Tuning a nanobody against an FeS cluster biogenesis protein

The starting design is a nanobody that lays its long CDR3 loop along an FeS cluster biogenesis domain-containing protein. All structures and binding effects here, however plausible, are computed rather than measured.

Target: MIADNIIIMMCITDEATGIIQEMQKEMTPDLYLTLFSGGVGCGAPVIKLEMKPALEDDIIENISGFEIRIRPAIMKFLPDAEILVEDTFWGKKLKVKTVYGCR

Starting nanobody: QVQLVESGGGLVQAGGSLRLSCAASGSTFRILSRGWYRQAPGKQRELVAVIKKDGSTNYADSVEGRSTISSDNAKNTVYLQLSSLKPEDTAVYYCNAELLFPRETPFIMAYWGQGTQVTVSS

Here is the predicted structure of the unmutated complex.
């Protein structure tokens, strides 16, 4: 139990847990919850959690009971990150807050 | 369950045209925006075009004047018409949608398609 037993130090808020559970009810066979870079801000990637097709080099982790795929390039930005809920005019939206970049 | 299904890719000669389609299907949701992105081998994914719920559109400089994004809301389908195709347009084209799910607590989720290959030969 060496490499892939290192738990990524991420948190998911209770509110975000509820939203993720609802998102999983809308999953299709070809799409997976995925952490990835949505762009670059303040010298670091802007991390997003969205439903995306799998890639062969994805890292698969269990985070707070959810199977989540991670693009390898962003792994180093995930320690101490938080998955939380942002309120928008239309509804609630998942947000990933990292200790890098602007947020 | 929600699915985004892309079609219309393929091999085309330079100067030609293609129309890509992306249909959204599944249970209860509402579409807030739809878009097309592309990724060539060894390059980062880039926006091609987006159309929002209010009908407003935005295009990447690299395809402006050669592309048109449009929607058929009755079919939950977005189209990308590409014309005057160049070899540098060769890429996997991905459909994207931001969907509102009107649950007891409404939530927004972004979806991506599996992609469709467009290859432009000279």
């Amino acid at each position: 139990m060496i490499a892939d037993n290192i738990i990524i130090m991420m948190c998911i808020t209770d509110e975000a847990t509820g939203i993720i559970q609802e998102m999983q009810k809308e999953m299709t066979p070809d799409l997976y919850l995925t952490l990835f870079s949505g762009g670059v801000g303040c010298g670091a990637p802007v991390i997003k959690l969205e439903m995306k097709p799998a890639l062969e080099d994805d890292i698969i982790e269990n985070i707070s009971g959810f199977e989540i795929r991670i693009r390898p390039a962003i792994m180093k930005f995930l320690p101490d990150a938080e998955i939380l809920v942002e309120d928008t005019f239309w509804g609630k939206k998942l947000k990933v807050k990292t200790v890098y970049g602007c947020r | 369950q929600v699915q985004l299904v892309e079609s219309g890719g393929g091999l085309v000669q330079a100067g030609g045209s293609l129309r890509l389609s992306c249909a959204a299907s599944g249970s209860t949701f509402r579409i807030l925006s739809r878009g097309w992105y592309r990724q060539a081998p060894g390059k980062q994914r880039e926006l091609v075009a987006v159309i929002k719920k209010d009908g407003s559109t935005n295009y990447a400089d690299s395809v402006e004047g050669r592309s048109t994004i449009s929607s058929d809301n009755a079919k939950n389908t977005v189209y990308l018409q590409l014309s005057s195709l160049k070899p540098e347009d060769t890429a996997v084209y991905y459909c994207n949608a931001e969907l509102l799910f009107p649950r007891e607590t409404p939530f927004i989720m972004a979806y991506w398609g599996q992609g469709t290959q467009v290859t432009v030969s000279s």

Numbering is sequential along each chain, not by an antibody scheme. The CDR3 backbone hydrogen-bonds to target strand residues Lys92 and Met51, while binder Phe107 rests against a target helix at Ile19, Glu22 and Met23. Binder Arg103 forms salt bridges with target Glu22 and Glu26, and binder Glu98 with target Lys93. Each variant is compared with its parent, the best design so far.

Q: What does L32W+T105Q+F107D do?

A: It is predicted to weaken binding greatly, leaving no reliable pose. In the parent, Leu32 touches target Trp90, Thr105 touches target Lys92, and Phe107 covers the helix. Aspartate probably suits that greasy, partly acidic patch poorly, though all three substitutions may contribute.

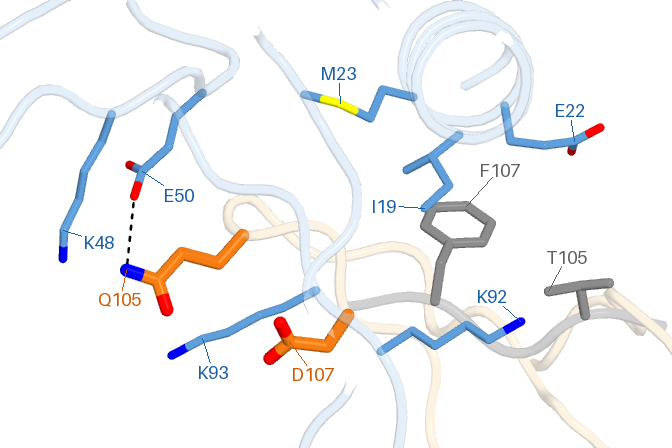
F107D and T105Q near target Ile19, Glu22, Met23 and Lys92, with old side chains gray, new ones orange and target residues blue. Only one of the repeated predictions is pictured each time, with dashes for its possible hydrogen bonds; a bond that most other predictions lack is treated as absent in the text.

Q: How does L100V fare?

A: Predicted affinity is about the same, so the parent stays. Binder Leu100 rests on target Trp90, which the shorter valine only grazes, while binder Ile108 gains contact with target Thr88. Close packing at position 100 seems dispensable.

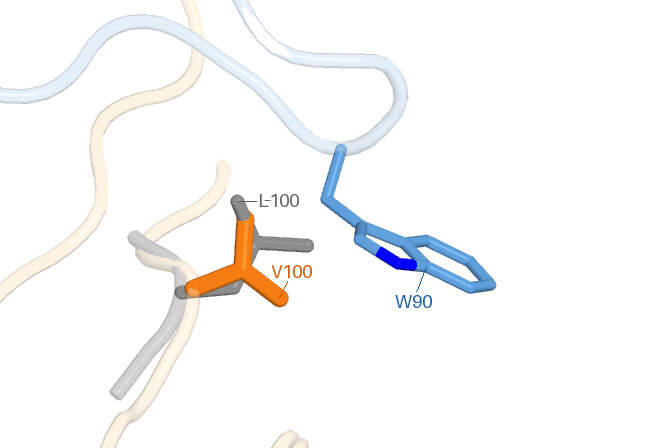
L100V beside target Trp90.

Q: What about L100F+R103H+P106L?

A: Predicted affinity is far lower, and the placement is uncertain. Mostly neutral histidine is unlikely to keep Arg103's salt bridges. Removing proline may loosen the backbone bonded to target Lys92, and phenylalanine adds bulk beside target Trp90.

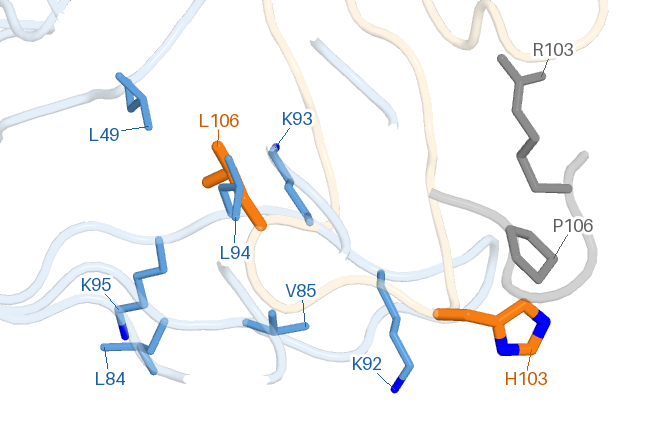
P106L and R103H laid onto the parent's pose, with target Lys92, Lys93 and Leu94.

Q: What happens with I108W+M109H+Y111N?

A: Binding is predicted to weaken sharply, with no convincing complex. The parent's Ile108 lies against target Lys93, Met109 against target Met23 and Met51, and Tyr111 against target Leu31 and Met51. Added bulk and polarity plausibly disrupt this largely hydrophobic stretch.

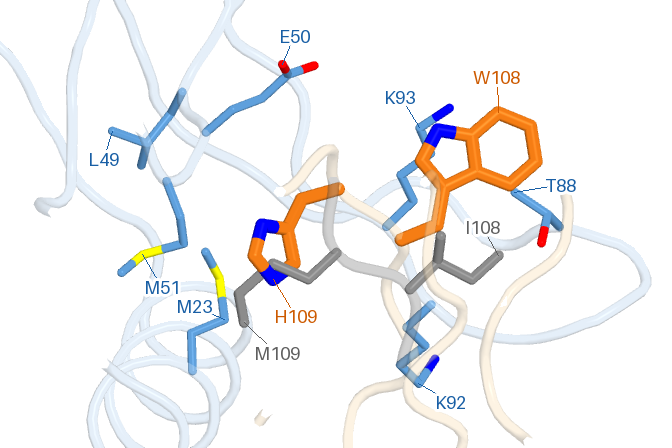
I108W and M109H laid onto the parent's pose, with target Met23, Met51 and Lys93.

Q: What does A110N+Y111A change?

A: Predicted affinity is higher, and this variant becomes the parent. Binder Asn110 hydrogen-bonds to target Glu50, replacing alanine's backbone bond to target Met51. Binder Ala111 gives up tyrosine's packing, while binder Lys53 now meets target Trp90. The gains may outweigh the losses, but the pair does not show that each substitution helps.

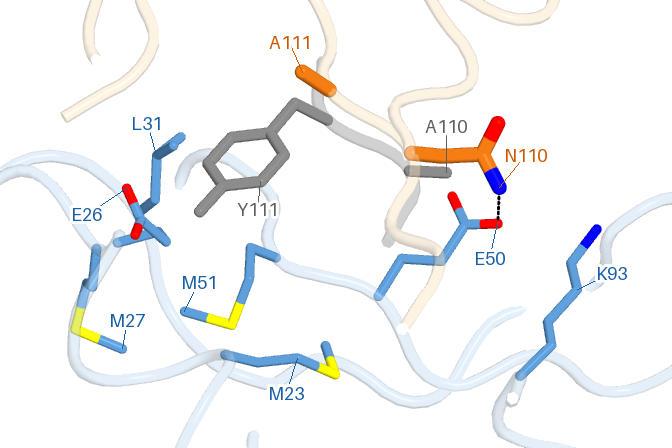
A110N and Y111A with target Leu31, Glu50 and Met51.

Q: How does E98R fare?

A: It is predicted to weaken binding severely, and no dependable pose emerges. Binder Glu98 pairs with target Lys93, so arginine probably turns an attraction into a repulsion between positive charges.

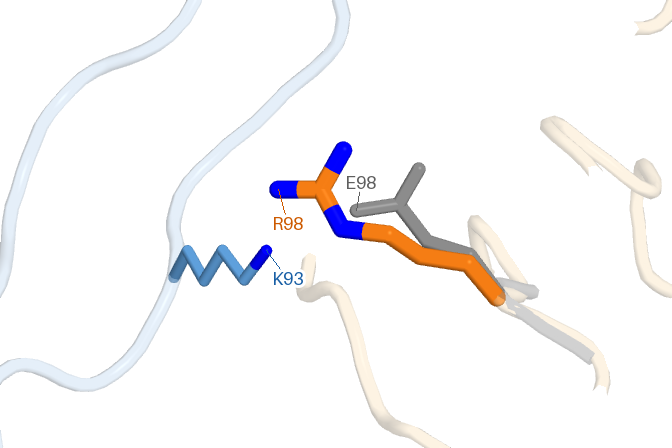
E98R laid onto the parent's pose beside target Lys93.

Q: What about P106W+M109I?

A: Predicted affinity is much lower, with the binding arrangement unresolved. The parent's Pro106 bonds through its backbone to target Lys92, and its Met109 touches target Met23 and Glu26. Losing either proline's rigidity or methionine's flexible reach could spoil the fit.

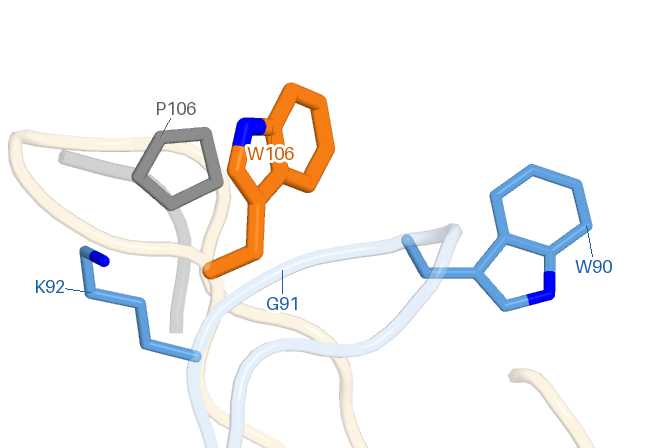
P106W laid onto the parent's pose near target Trp90, Gly91 and Lys92.

Q: What follows from R30V+I108V+N110Y?

A: The trio is predicted to strengthen binding and is carried forward. Binder Tyr110 lies against target Glu50, trading asparagine's hydrogen bond there for a backbone bond to target Met51, which binder Trp112 also gains. Binder Val108 keeps its contacts with target Lys92 and Lys93 but touches Trp90 instead of Gly91. Binder Arg30 only brushes target Trp90, and valine there makes no lasting contact. Better backbone pairing may explain the gain, though no substitution is isolated.

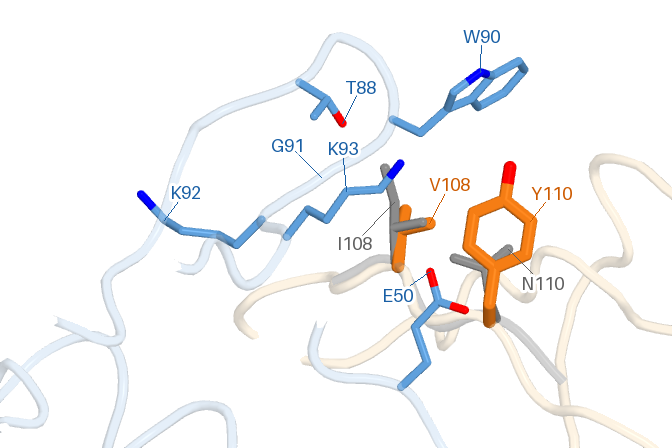
I108V and N110Y with target Glu50, Trp90, Lys92 and Lys93.

Q: What does F101L+V108I+M109V do?

A: Predicted affinity drops steeply, and the pose becomes unreliable. The parent's Phe101 touches target Glu26, and its Met109 spans target Met23 and Met51. Earlier designs accommodate isoleucine at 108, so the smaller side chains at 101 and 109 are likelier causes.

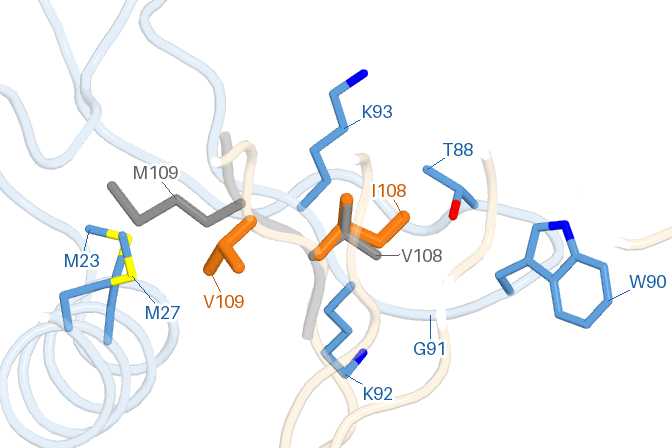
V108I and M109V with target Met23, Trp90 and Lys93.

Q: How about F101W+P106I?

A: The pair is predicted to weaken binding greatly, without a trustworthy pose. Tryptophan may crowd target Glu26, where phenylalanine fits, and isoleucine lacks the proline ring that may shape the backbone facing target Lys92.

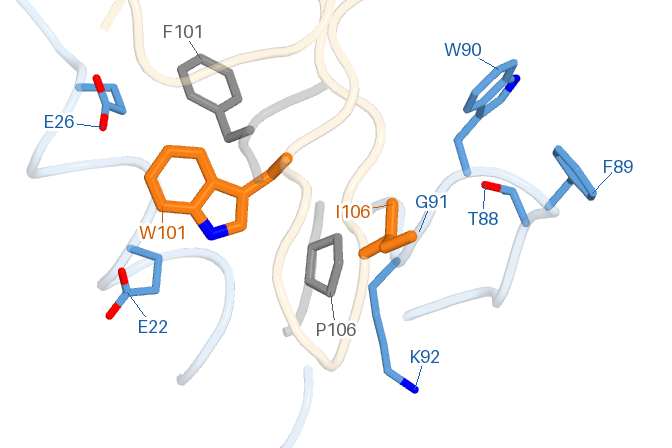
P106I and F101W laid onto the parent's pose, with target Glu26, Trp90 and Lys92.

Q: What happens with L32F+F101H+Y110L?

A: Predicted affinity is far lower, and the nanobody cannot be placed with confidence. The original side chains rest on target Trp90, Glu26 and Glu50, respectively. Reshaping all three contacts at once may be too disruptive.

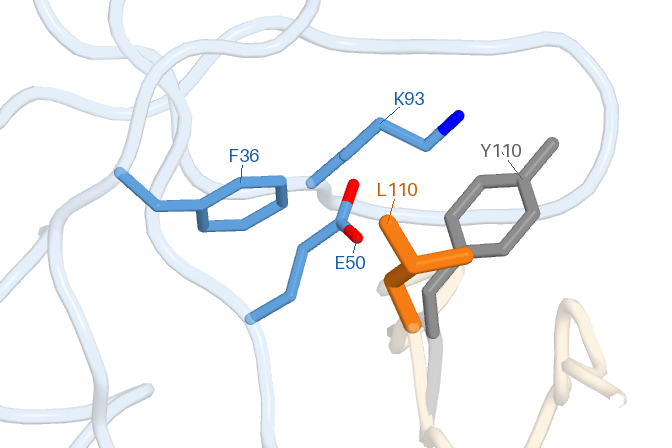
Y110L laid onto the parent's pose near target Phe36, Glu50 and Lys93.

Q: What does L32R+E98S+F107W change?

A: Binding is predicted to weaken drastically, with no clear docking position. The variant replaces the leucine beside target Trp90 and enlarges the ring on the helix. It also makes the binder more positive, which target Lys92 and Lys93 may disfavor.

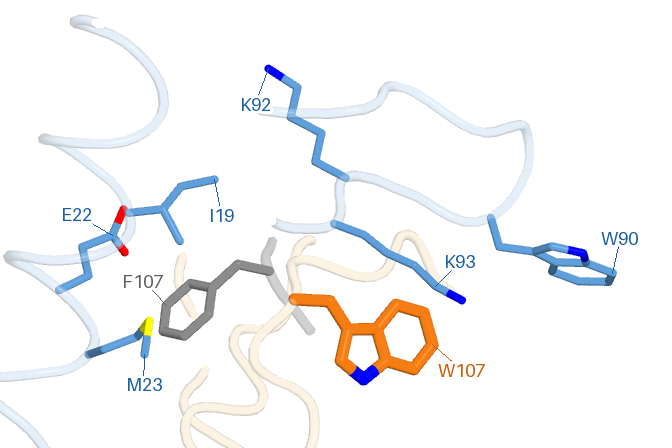
F107W with target Ile19, Glu22, Met23, Trp90 and Lys92.

Q: And F107W alone?

A: Predicted affinity is lower. Tryptophan keeps phenylalanine's partners, target Ile19, Glu22, Met23 and Lys92, and adds Glu26. Despite other gains, binder Trp112 loses its backbone bond to target Met51 and its contact with target Lys52. The larger ring may shift the loop at a cost elsewhere.

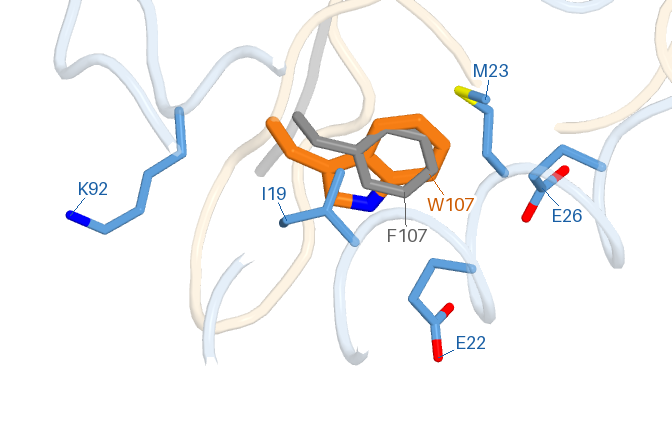
F107W with target Ile19, Glu22, Met23, Glu26 and Lys92.

Q: How does F107I+Y110F+A111S fare?

A: It is predicted to weaken binding. Binder Ile107 keeps target Ile19 and Glu22 but loses Met23 and Lys92. Binder Phe110 touches target Glu50 and Lys93 without the backbone bond to Met51, and binder Ser111 picks up target Met27. Thinner helix coverage and the lost bond are both plausible causes.

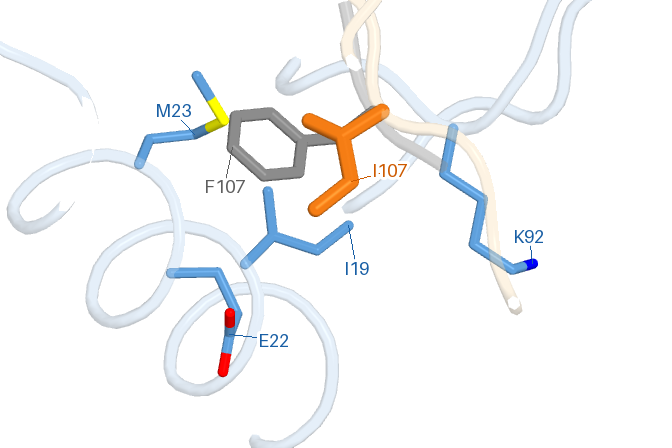
F107I with target Ile19, Glu22, Met23 and Lys92.

Q: What about E98L+F107T+A111M?

A: Predicted affinity is much lower, and no credible pose remains. Removing binder Glu98's charge and putting small, polar threonine against the helix could both hurt. Methionine's effect cannot be separated from theirs.

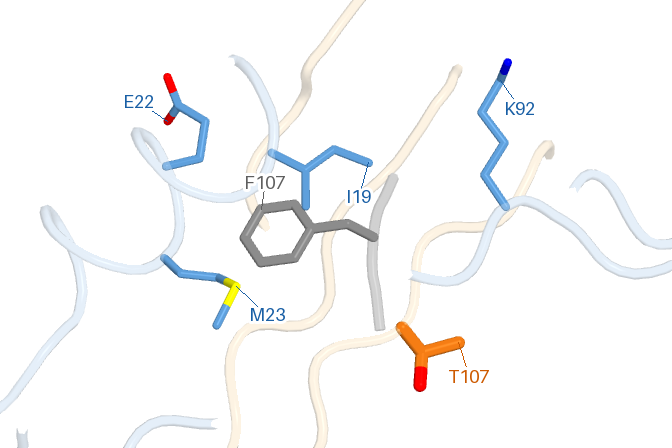
F107T with target Ile19, Glu22, Met23 and Lys92.

Q: What does A111Y do?

A: It is predicted to strengthen binding and is kept. Alanine hardly reaches target Leu31 and Met51, whereas tyrosine settles against both, and binder Met109 gains target Leu94. The ring appears to cover a hydrophobic patch, suggesting that A110N+Y111A came out ahead despite losing it.

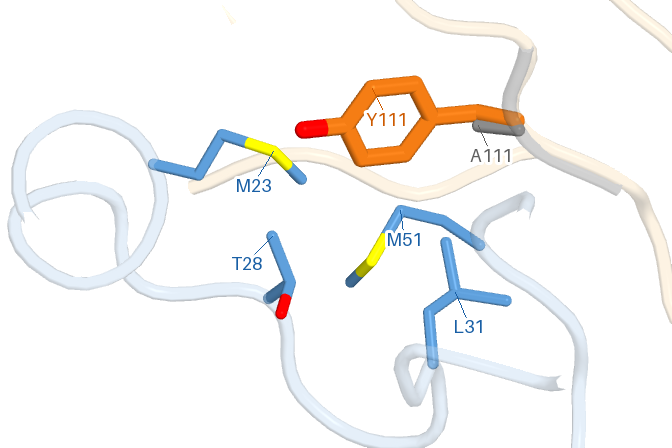
A111Y with target Met23, Thr28, Leu31 and Met51.

The best design overall carries R30V+I108V+A110Y relative to the start, and its predicted affinity is far higher, with a confidently modelled interface.

Final nanobody: QVQLVESGGGLVQAGGSLRLSCAASGSTFVILSRGWYRQAPGKQRELVAVIKKDGSTNYADSVEGRSTISSDNAKNTVYLQLSSLKPEDTAVYYCNAELLFPRETPFVMYYWGQGTQVTVSS

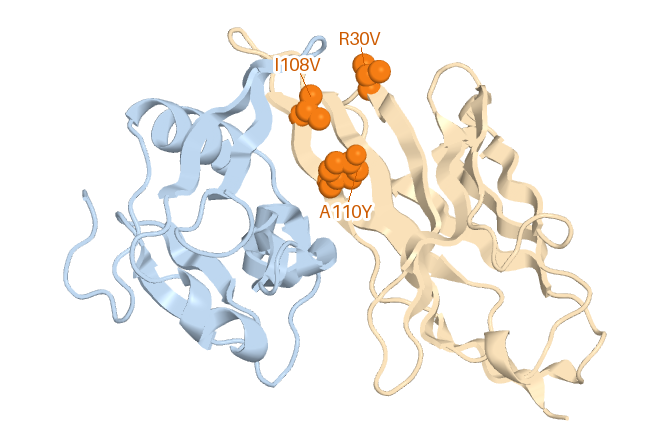
The final complex, with the target pale blue, the binder pale orange and side chains that differ from the start as orange spheres.

For this target, the predictions favor a binder whose backbone pairs with target Lys92 through positions 106 and 108, and with target Met51 through 110 and 112. Single substitutions support phenylalanine over tryptophan at 107 on the helix, tyrosine over alanine at 111 on the hydrophobic patch, and glutamate over arginine at 98, although that salt bridge is absent from the final model. Grouped substitutions give softer support to the binder's aromatic Phe101 and Tyr110, positive Arg103 near target Glu26, rigid Pro106, compact Val108 and flexible, hydrophobic Met109. Position 100 tolerates valine. The predictions argue against reversing the charge at 98, resizing Phe107 or making it polar, and combinations that replace Phe101, Pro106 or Met109.